The problem at this site was how to cover a largely hydrophobic patch, built from leucine, phenylalanine, methionine and isoleucine, while accommodating the charged side chains beside it. The target was a PilT-like protein from an unclassified Candidatus Nitrotoga, and its partner an 89-residue helical minibinder.

Target sequence: MIYLDTSFLTPLFREEATSAKVAEFLSQQAADTLAVSKWASIEFASLTSRDVRVNALTASQGHRLIAEFDLMVAISLVVLNPDANDFDLAQKYVTNFATQLRGPDALHLAVAHNNGMEFIATLDNRMLSAAKKLKVSARRVIS

Starting binder: MPRRPLEDLTPEEQVEDAGRNLFRTLFRSGNFMRLIRKAFDQAEEDGEPVDEEYDFAVAFEGEPDAPIPDAVEELRRAFARRRRARRRR

From helix 1 of the binder, Phe23 lay against target Leu71, Met72, Ile75 and Ser76, and Phe27 against target Leu12, Leu26 and Ser27. Helix 2 covered target Phe13 and the stretch from Arg64 to Leu71. All structures and effects on binding here were computed, so they are plausible estimates rather than measurements.

## Round 1: D65N

D65N changed a binder loop aspartate that had no lasting contact with the target. In the prediction it seemed to help binding, and it became the baseline. Asn65 made no steady contact either, so the interface did not explain the gain.

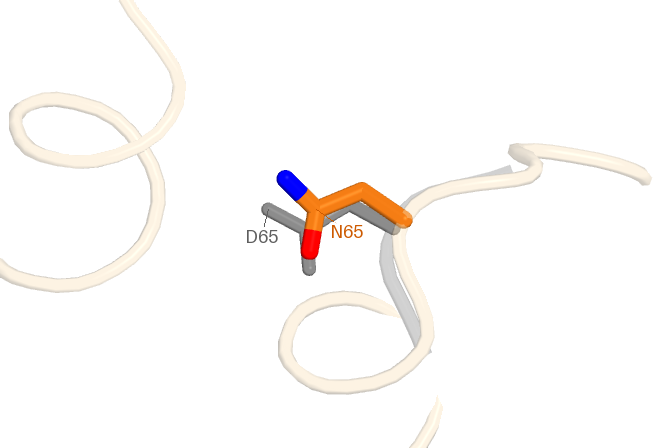
D65N, with the old side chain gray and the new one orange; target residues, blue in other close-ups, are too distant to appear. Throughout, dashed lines are the polar contacts of just the one model drawn; some don't hold up in repeat predictions, and the text doesn't count them.

## Round 2: R20M + E52D

Binder Arg20 had rested on target Ser76, and the loop residue Glu52 on target Ala74. The binder with R20M + E52D was predicted to underperform the baseline badly. No reliable pose emerged. Losing the arginine's charge or shortening the acid could each have been responsible.

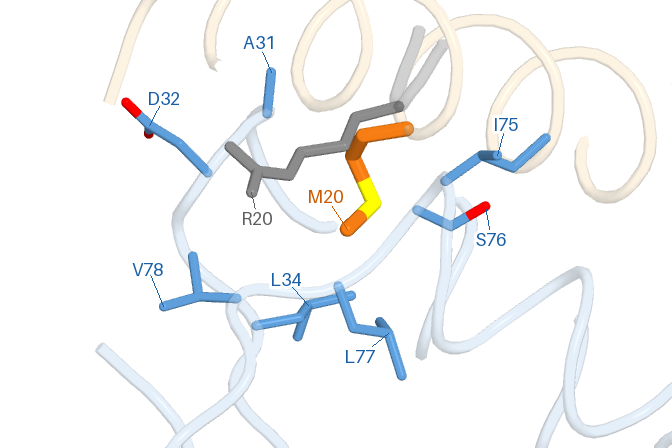
R20M beside target Ala31, Asp32, Ile75 and Ser76.

## Round 3: M33R + E52L

In binder helix 2, Met33 had touched target Leu12 and Phe13, while Glu52 still lay on target Ala74. With M33R + E52L, predicted affinity rose relative to the baseline, and both substitutions were kept.

Arg33 stayed against target Phe13 and formed a salt bridge with Glu68, which lost its contacts with binder Ile36 and Arg37. Leu52 settled on target Ile75. Both changes made chemical sense, pairing opposite charges and matching aliphatic surfaces, but neither could be credited alone.

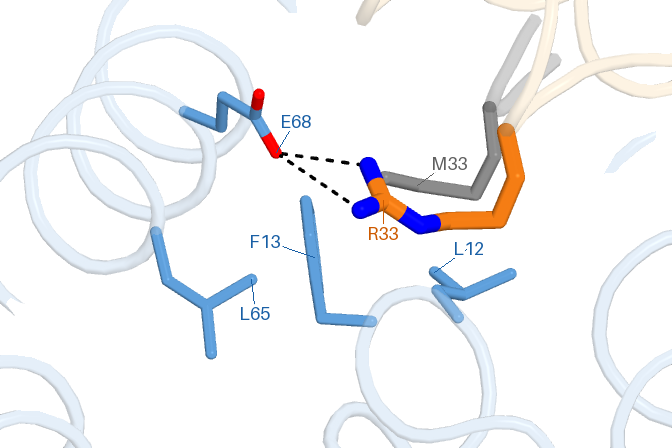
M33R among target Leu12, Phe13, Leu65 and Glu68.

## Round 4: E16T + A66E + R82L

Binder Glu16, in helix 1, had grazed target Ile75; Ala66 and Arg82, in helix 4, had no steady target partners. E16T + A66E + R82L seemed to help modelled binding and was carried forward. Thr16 likewise only grazed Ile75 and the others stayed uninvolved, leaving no evident reason.

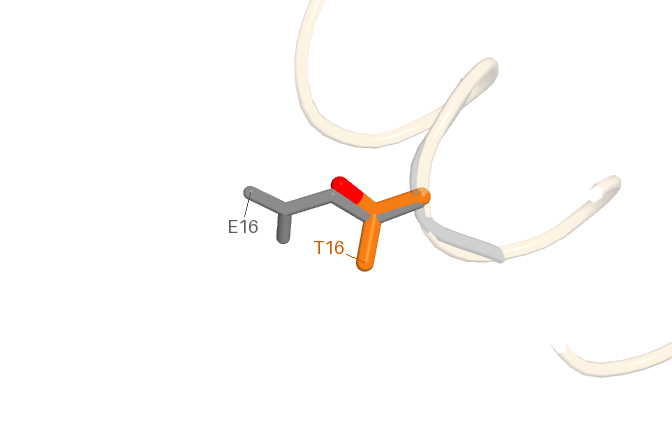
E16T, with no target residue near enough to draw.

## Round 5: L9M + P67D

Neither Leu9, in a binder loop, nor Pro67, in helix 4, had engaged the target. The binder with L9M + P67D was predicted to outbind the baseline and replaced it. The new side chains also stayed off the interface, but binder Leu52 gained target Leu71, and binder Arg28 lost a hydrogen bond to the backbone of target Ser27. Any benefit was presumably indirect.

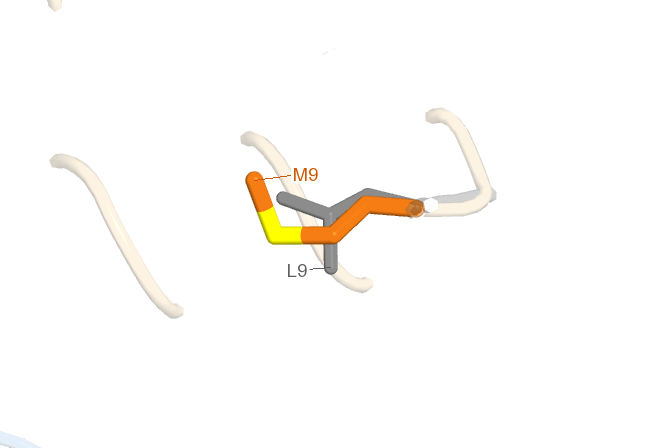
L9M, with no target residue in range.

## Round 6: A39V + D55T

Binder Ala39, in helix 2, and Asp55, in helix 3, had no persistent target contacts. With A39V + D55T, computed affinity was neither appreciably raised nor lowered, and the baseline stood. Neither new residue engaged the target. Binder Phe23 and Leu52 slipped off target Leu71, apparently at little cost.

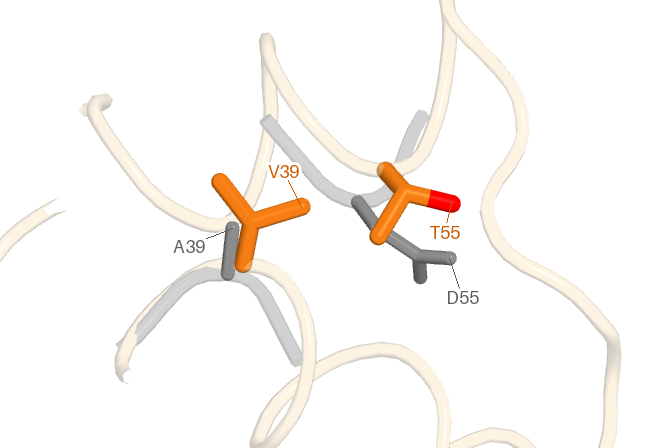
A39V + D55T, with no target residue close enough to show.

## Round 7: R37K + F56K

Binder Arg37 had shared a backbone hydrogen bond with target Arg64, and binder Phe56 had covered target Leu71. R37K + F56K seemed to hurt predicted binding severely. The binder could not be placed with confidence. I suspected the charged lysine facing Leu71, although the change at 37 could not be cleared.

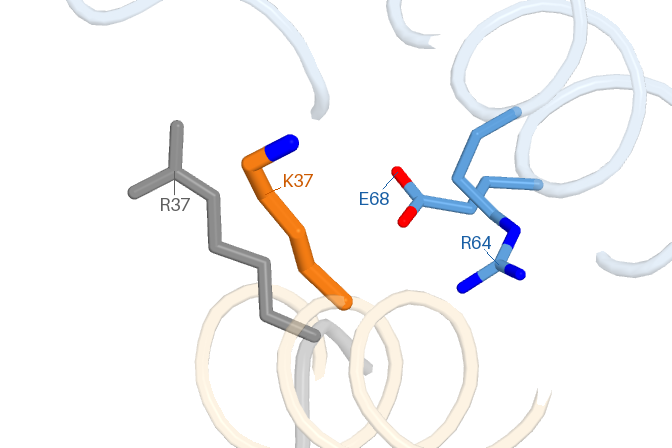
R37K near target Arg64 and Glu68.

## Round 8: R20Q + F32L

Binder Arg20 had lain against target Ala31 and Ser76, and binder Phe32 against target Leu12, Phe13 and Met72. The binder with R20Q + F32L fell far short of the baseline in the prediction. Its pose was too uncertain to read. Leucine may have underfilled the ring's hydrophobic site, but the arginine was lost at the same time.

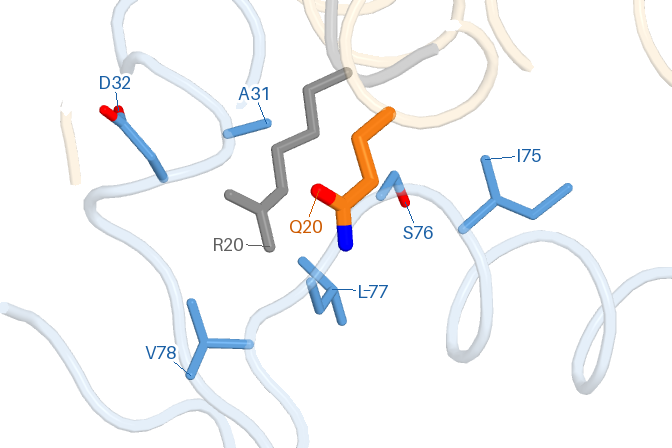
R20Q with target Ala31, Asp32, Ser76 and Val78.

## Round 9: F32M + R33F

Binder Phe32 and Arg33 had both touched target Phe13, the arginine also pairing with target Glu68. F32M + R33F moved the aromatic ring along by one position, and expected affinity dropped sharply. There was no trustworthy pose, but a ring at 33 could not have kept the salt bridge and probably did not replace the one at 32.

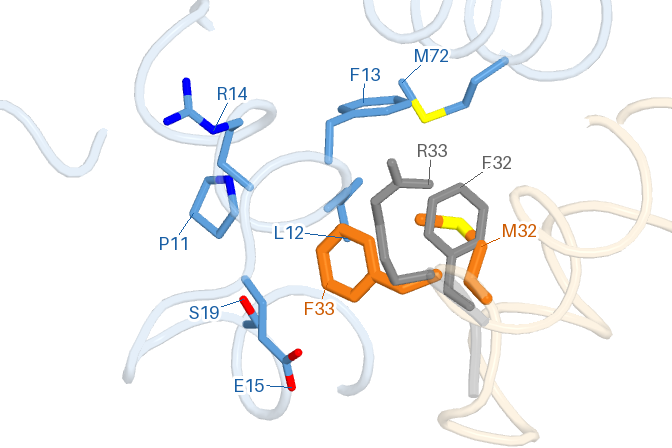
F32M + R33F near target Leu12, Phe13, Glu15 and Met72.

## Round 10: A39V + E48K + D55T

This round repeated A39V + D55T and added E48K in a binder loop; none of the old residues had steadily touched the target. The combination seemed to hurt modelled binding greatly.

Thr55 now met target Leu71, which binder Phe23 had left, and binder Arg20 shifted from target Ala31 and Ser76 to Ala74 and Ile75. Since the pair alone had been neutral, E48K was implicated, at least in this combination. Lys48 had no steady target partner, so the charge reversal presumably acted indirectly.

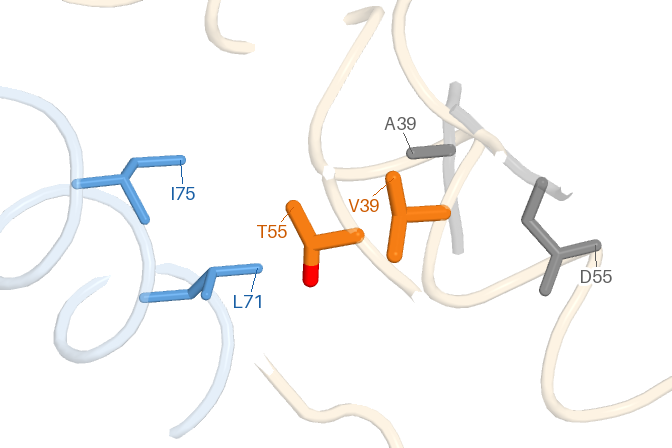
A39V + D55T with target Leu71 and Ile75, the old binder overlaid on the new pose.

## Round 11: D41Q + L52V

Binder Asp41 had formed a salt bridge with target Arg64, and binder Leu52 had spanned target Leu71 and Ile75. The binder with D41Q + L52V was predicted to underperform the baseline. Gln41 merely leaned on Arg64, Val52 scarcely reached Ile75, and binder Arg33 traded target Glu68 for Glu15. Lost charge pairing and shorter reach were both plausible causes.

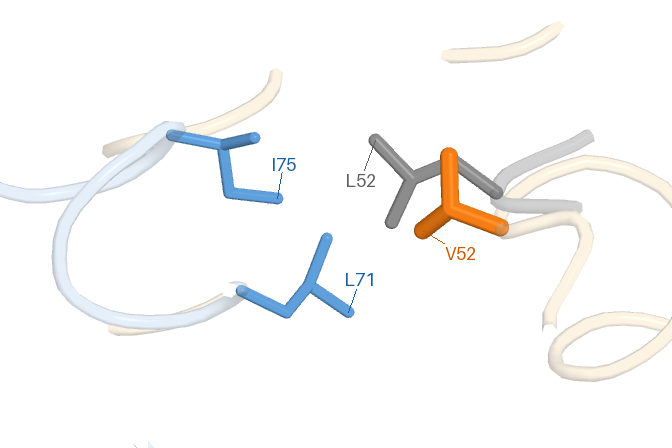
L52V facing target Leu71 and Ile75.

## Round 12: R20E + R33G

R20E + R33G replaced the binder arginine on target Ala31 and Ser76, and the one on target Phe13 and Glu68. Relative to the baseline, computed affinity was much lower. Glu20 sat close to target Asp32, where like charges probably repelled, and Gly33 retained neither the packing nor the salt bridge.

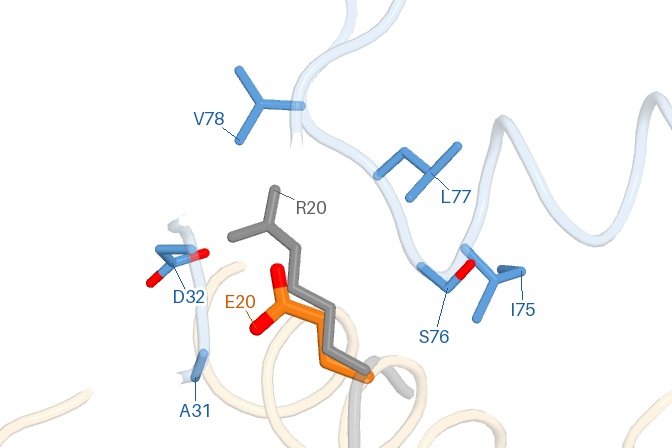
R20E alongside target Ala31, Asp32 and Ser76.

## Round 13: F27Y + F32A + R37I

Binder Phe27 had nestled among target Leu12, Ala23, Leu26, Ser27 and Met72, with Phe32 on target Leu12, Phe13 and Met72, and Arg37 hydrogen-bonded to target Arg64. F27Y + F32A + R37I seemed very damaging to predicted binding. No dependable pose remained. Burying a hydroxyl and removing a neighbouring ring could both have been costly, and Ile37 may have contributed.

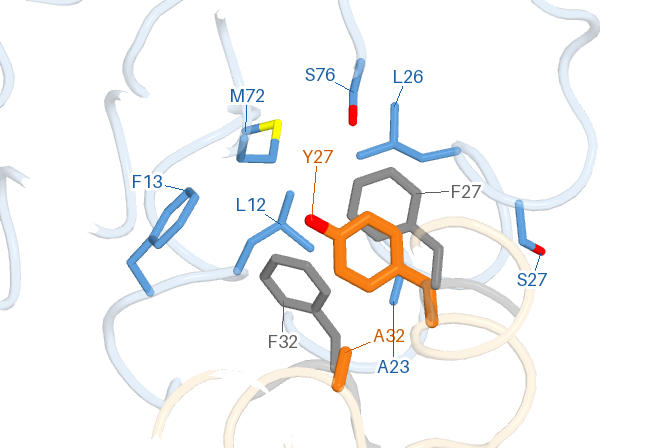
F27Y + F32A among target Leu12, Phe13, Leu26 and Met72.

## Round 14: R20Q + D41E

Binder Arg20 had contacted target Ala31 and Ser76, and binder Asp41 had paired with target Arg64. The binder with R20Q + D41E was predicted to trail the baseline by a wide margin.

Gln20 hydrogen-bonded to target Asp32 and kept Ser76. Glu41 hardly touched target Arg64, which now lay near the like charge of binder Arg37, and binder Arg33 again left target Glu68 for Glu15. Length as well as charge may have mattered at 41, though R20Q had also figured in an earlier loss.

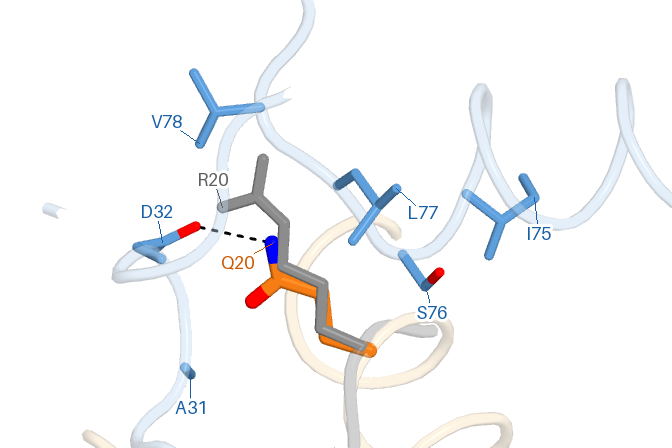
R20Q next to target Ala31, Asp32, Ile75 and Ser76.

## Round 15: F27L + R33A

Binder Phe27 had reached from target Leu26 to Met72, while binder Arg33 had engaged target Phe13 and Glu68. With F27L + R33A, modelled affinity fell far below the baseline. Leu27 kept the ring's other neighbours but missed Met72, Ala33 only brushed target Leu12, and binder Phe23 lost target Leu71 and Ile75. The smaller side chains probably left the patch poorly covered.

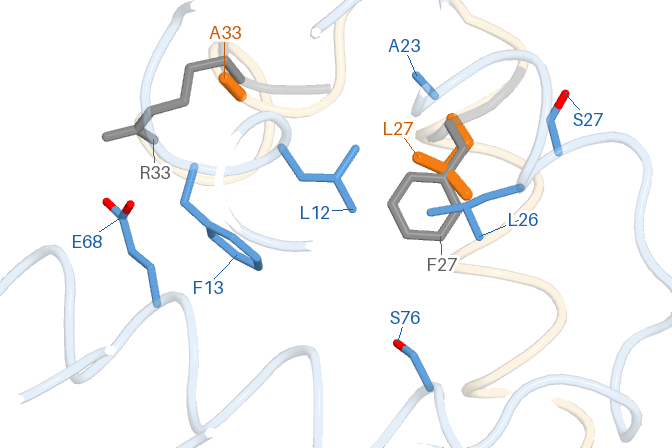
F27L + R33A with target Leu12, Phe13, Leu26 and Glu68.

## Round 16: T16F + R24T + V50M

Binder Thr16 had grazed target Ile75, Arg24 had skimmed target Ser27 and the loop from Gln29 to Ala31, and Val50 had rested on target Leu71. T16F + R24T + V50M seemed to hurt binding in the prediction.

Phe16 spread over target Ile75 to Val78 and Thr24 met target Ser27, but Met50 came away from the target, and binder Phe27 and Phe32 lost target Met72. New packing at the edge apparently did not repay these losses.

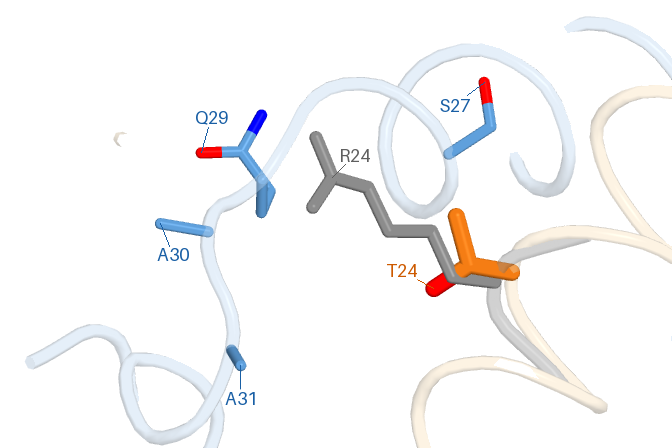
R24T by target Ser27, Gln29, Ala30 and Ala31.

## What the predictions favored

The best design was the baseline from round 5, carrying L9M + E16T + M33R + E52L + D65N + A66E + P67D + R82L. Its interface was confidently modelled, and it was predicted to bind far better than the start.

Final binder: MPRRPLEDMTPEEQVTDAGRNLFRTLFRSGNFRRLIRKAFDQAEEDGEPVDLEYDFAVAFEGEPNEDIPDAVEELRRAFARLRRARRRR

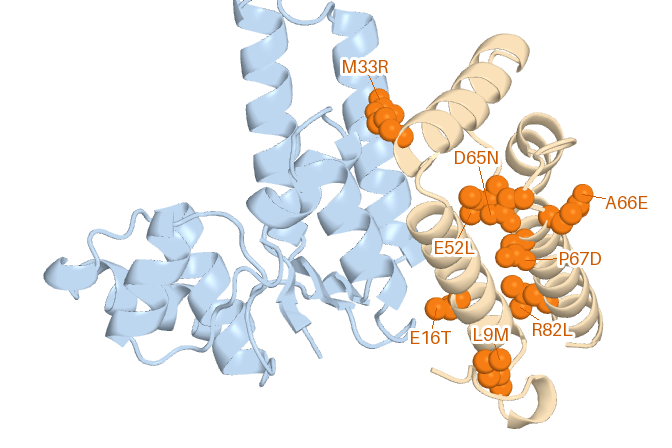
The final complex, with the target pale blue, the binder pale orange and the side chains changed from the start as orange spheres.

The predictions favored an aromatic core of binder Phe23, Phe27 and Phe32 around target Met72, with binder Phe40, Val50, Leu52 and Phe56 covering target Leu71. Around it they favored binder Arg20 against target Ala31 and Ser76, Arg33 paired with target Glu68, and Asp41 and Glu44 paired with target Arg64. Most substitutions came in groups, so these individual preferences remained inferences, and several gains arose away from the interface without a clear cause.

The changes to avoid, on these predictions, were smaller side chains at binder positions 27, 32 and 52, replacement of Arg20, Arg33 or Asp41, and lysine at 48 or 56.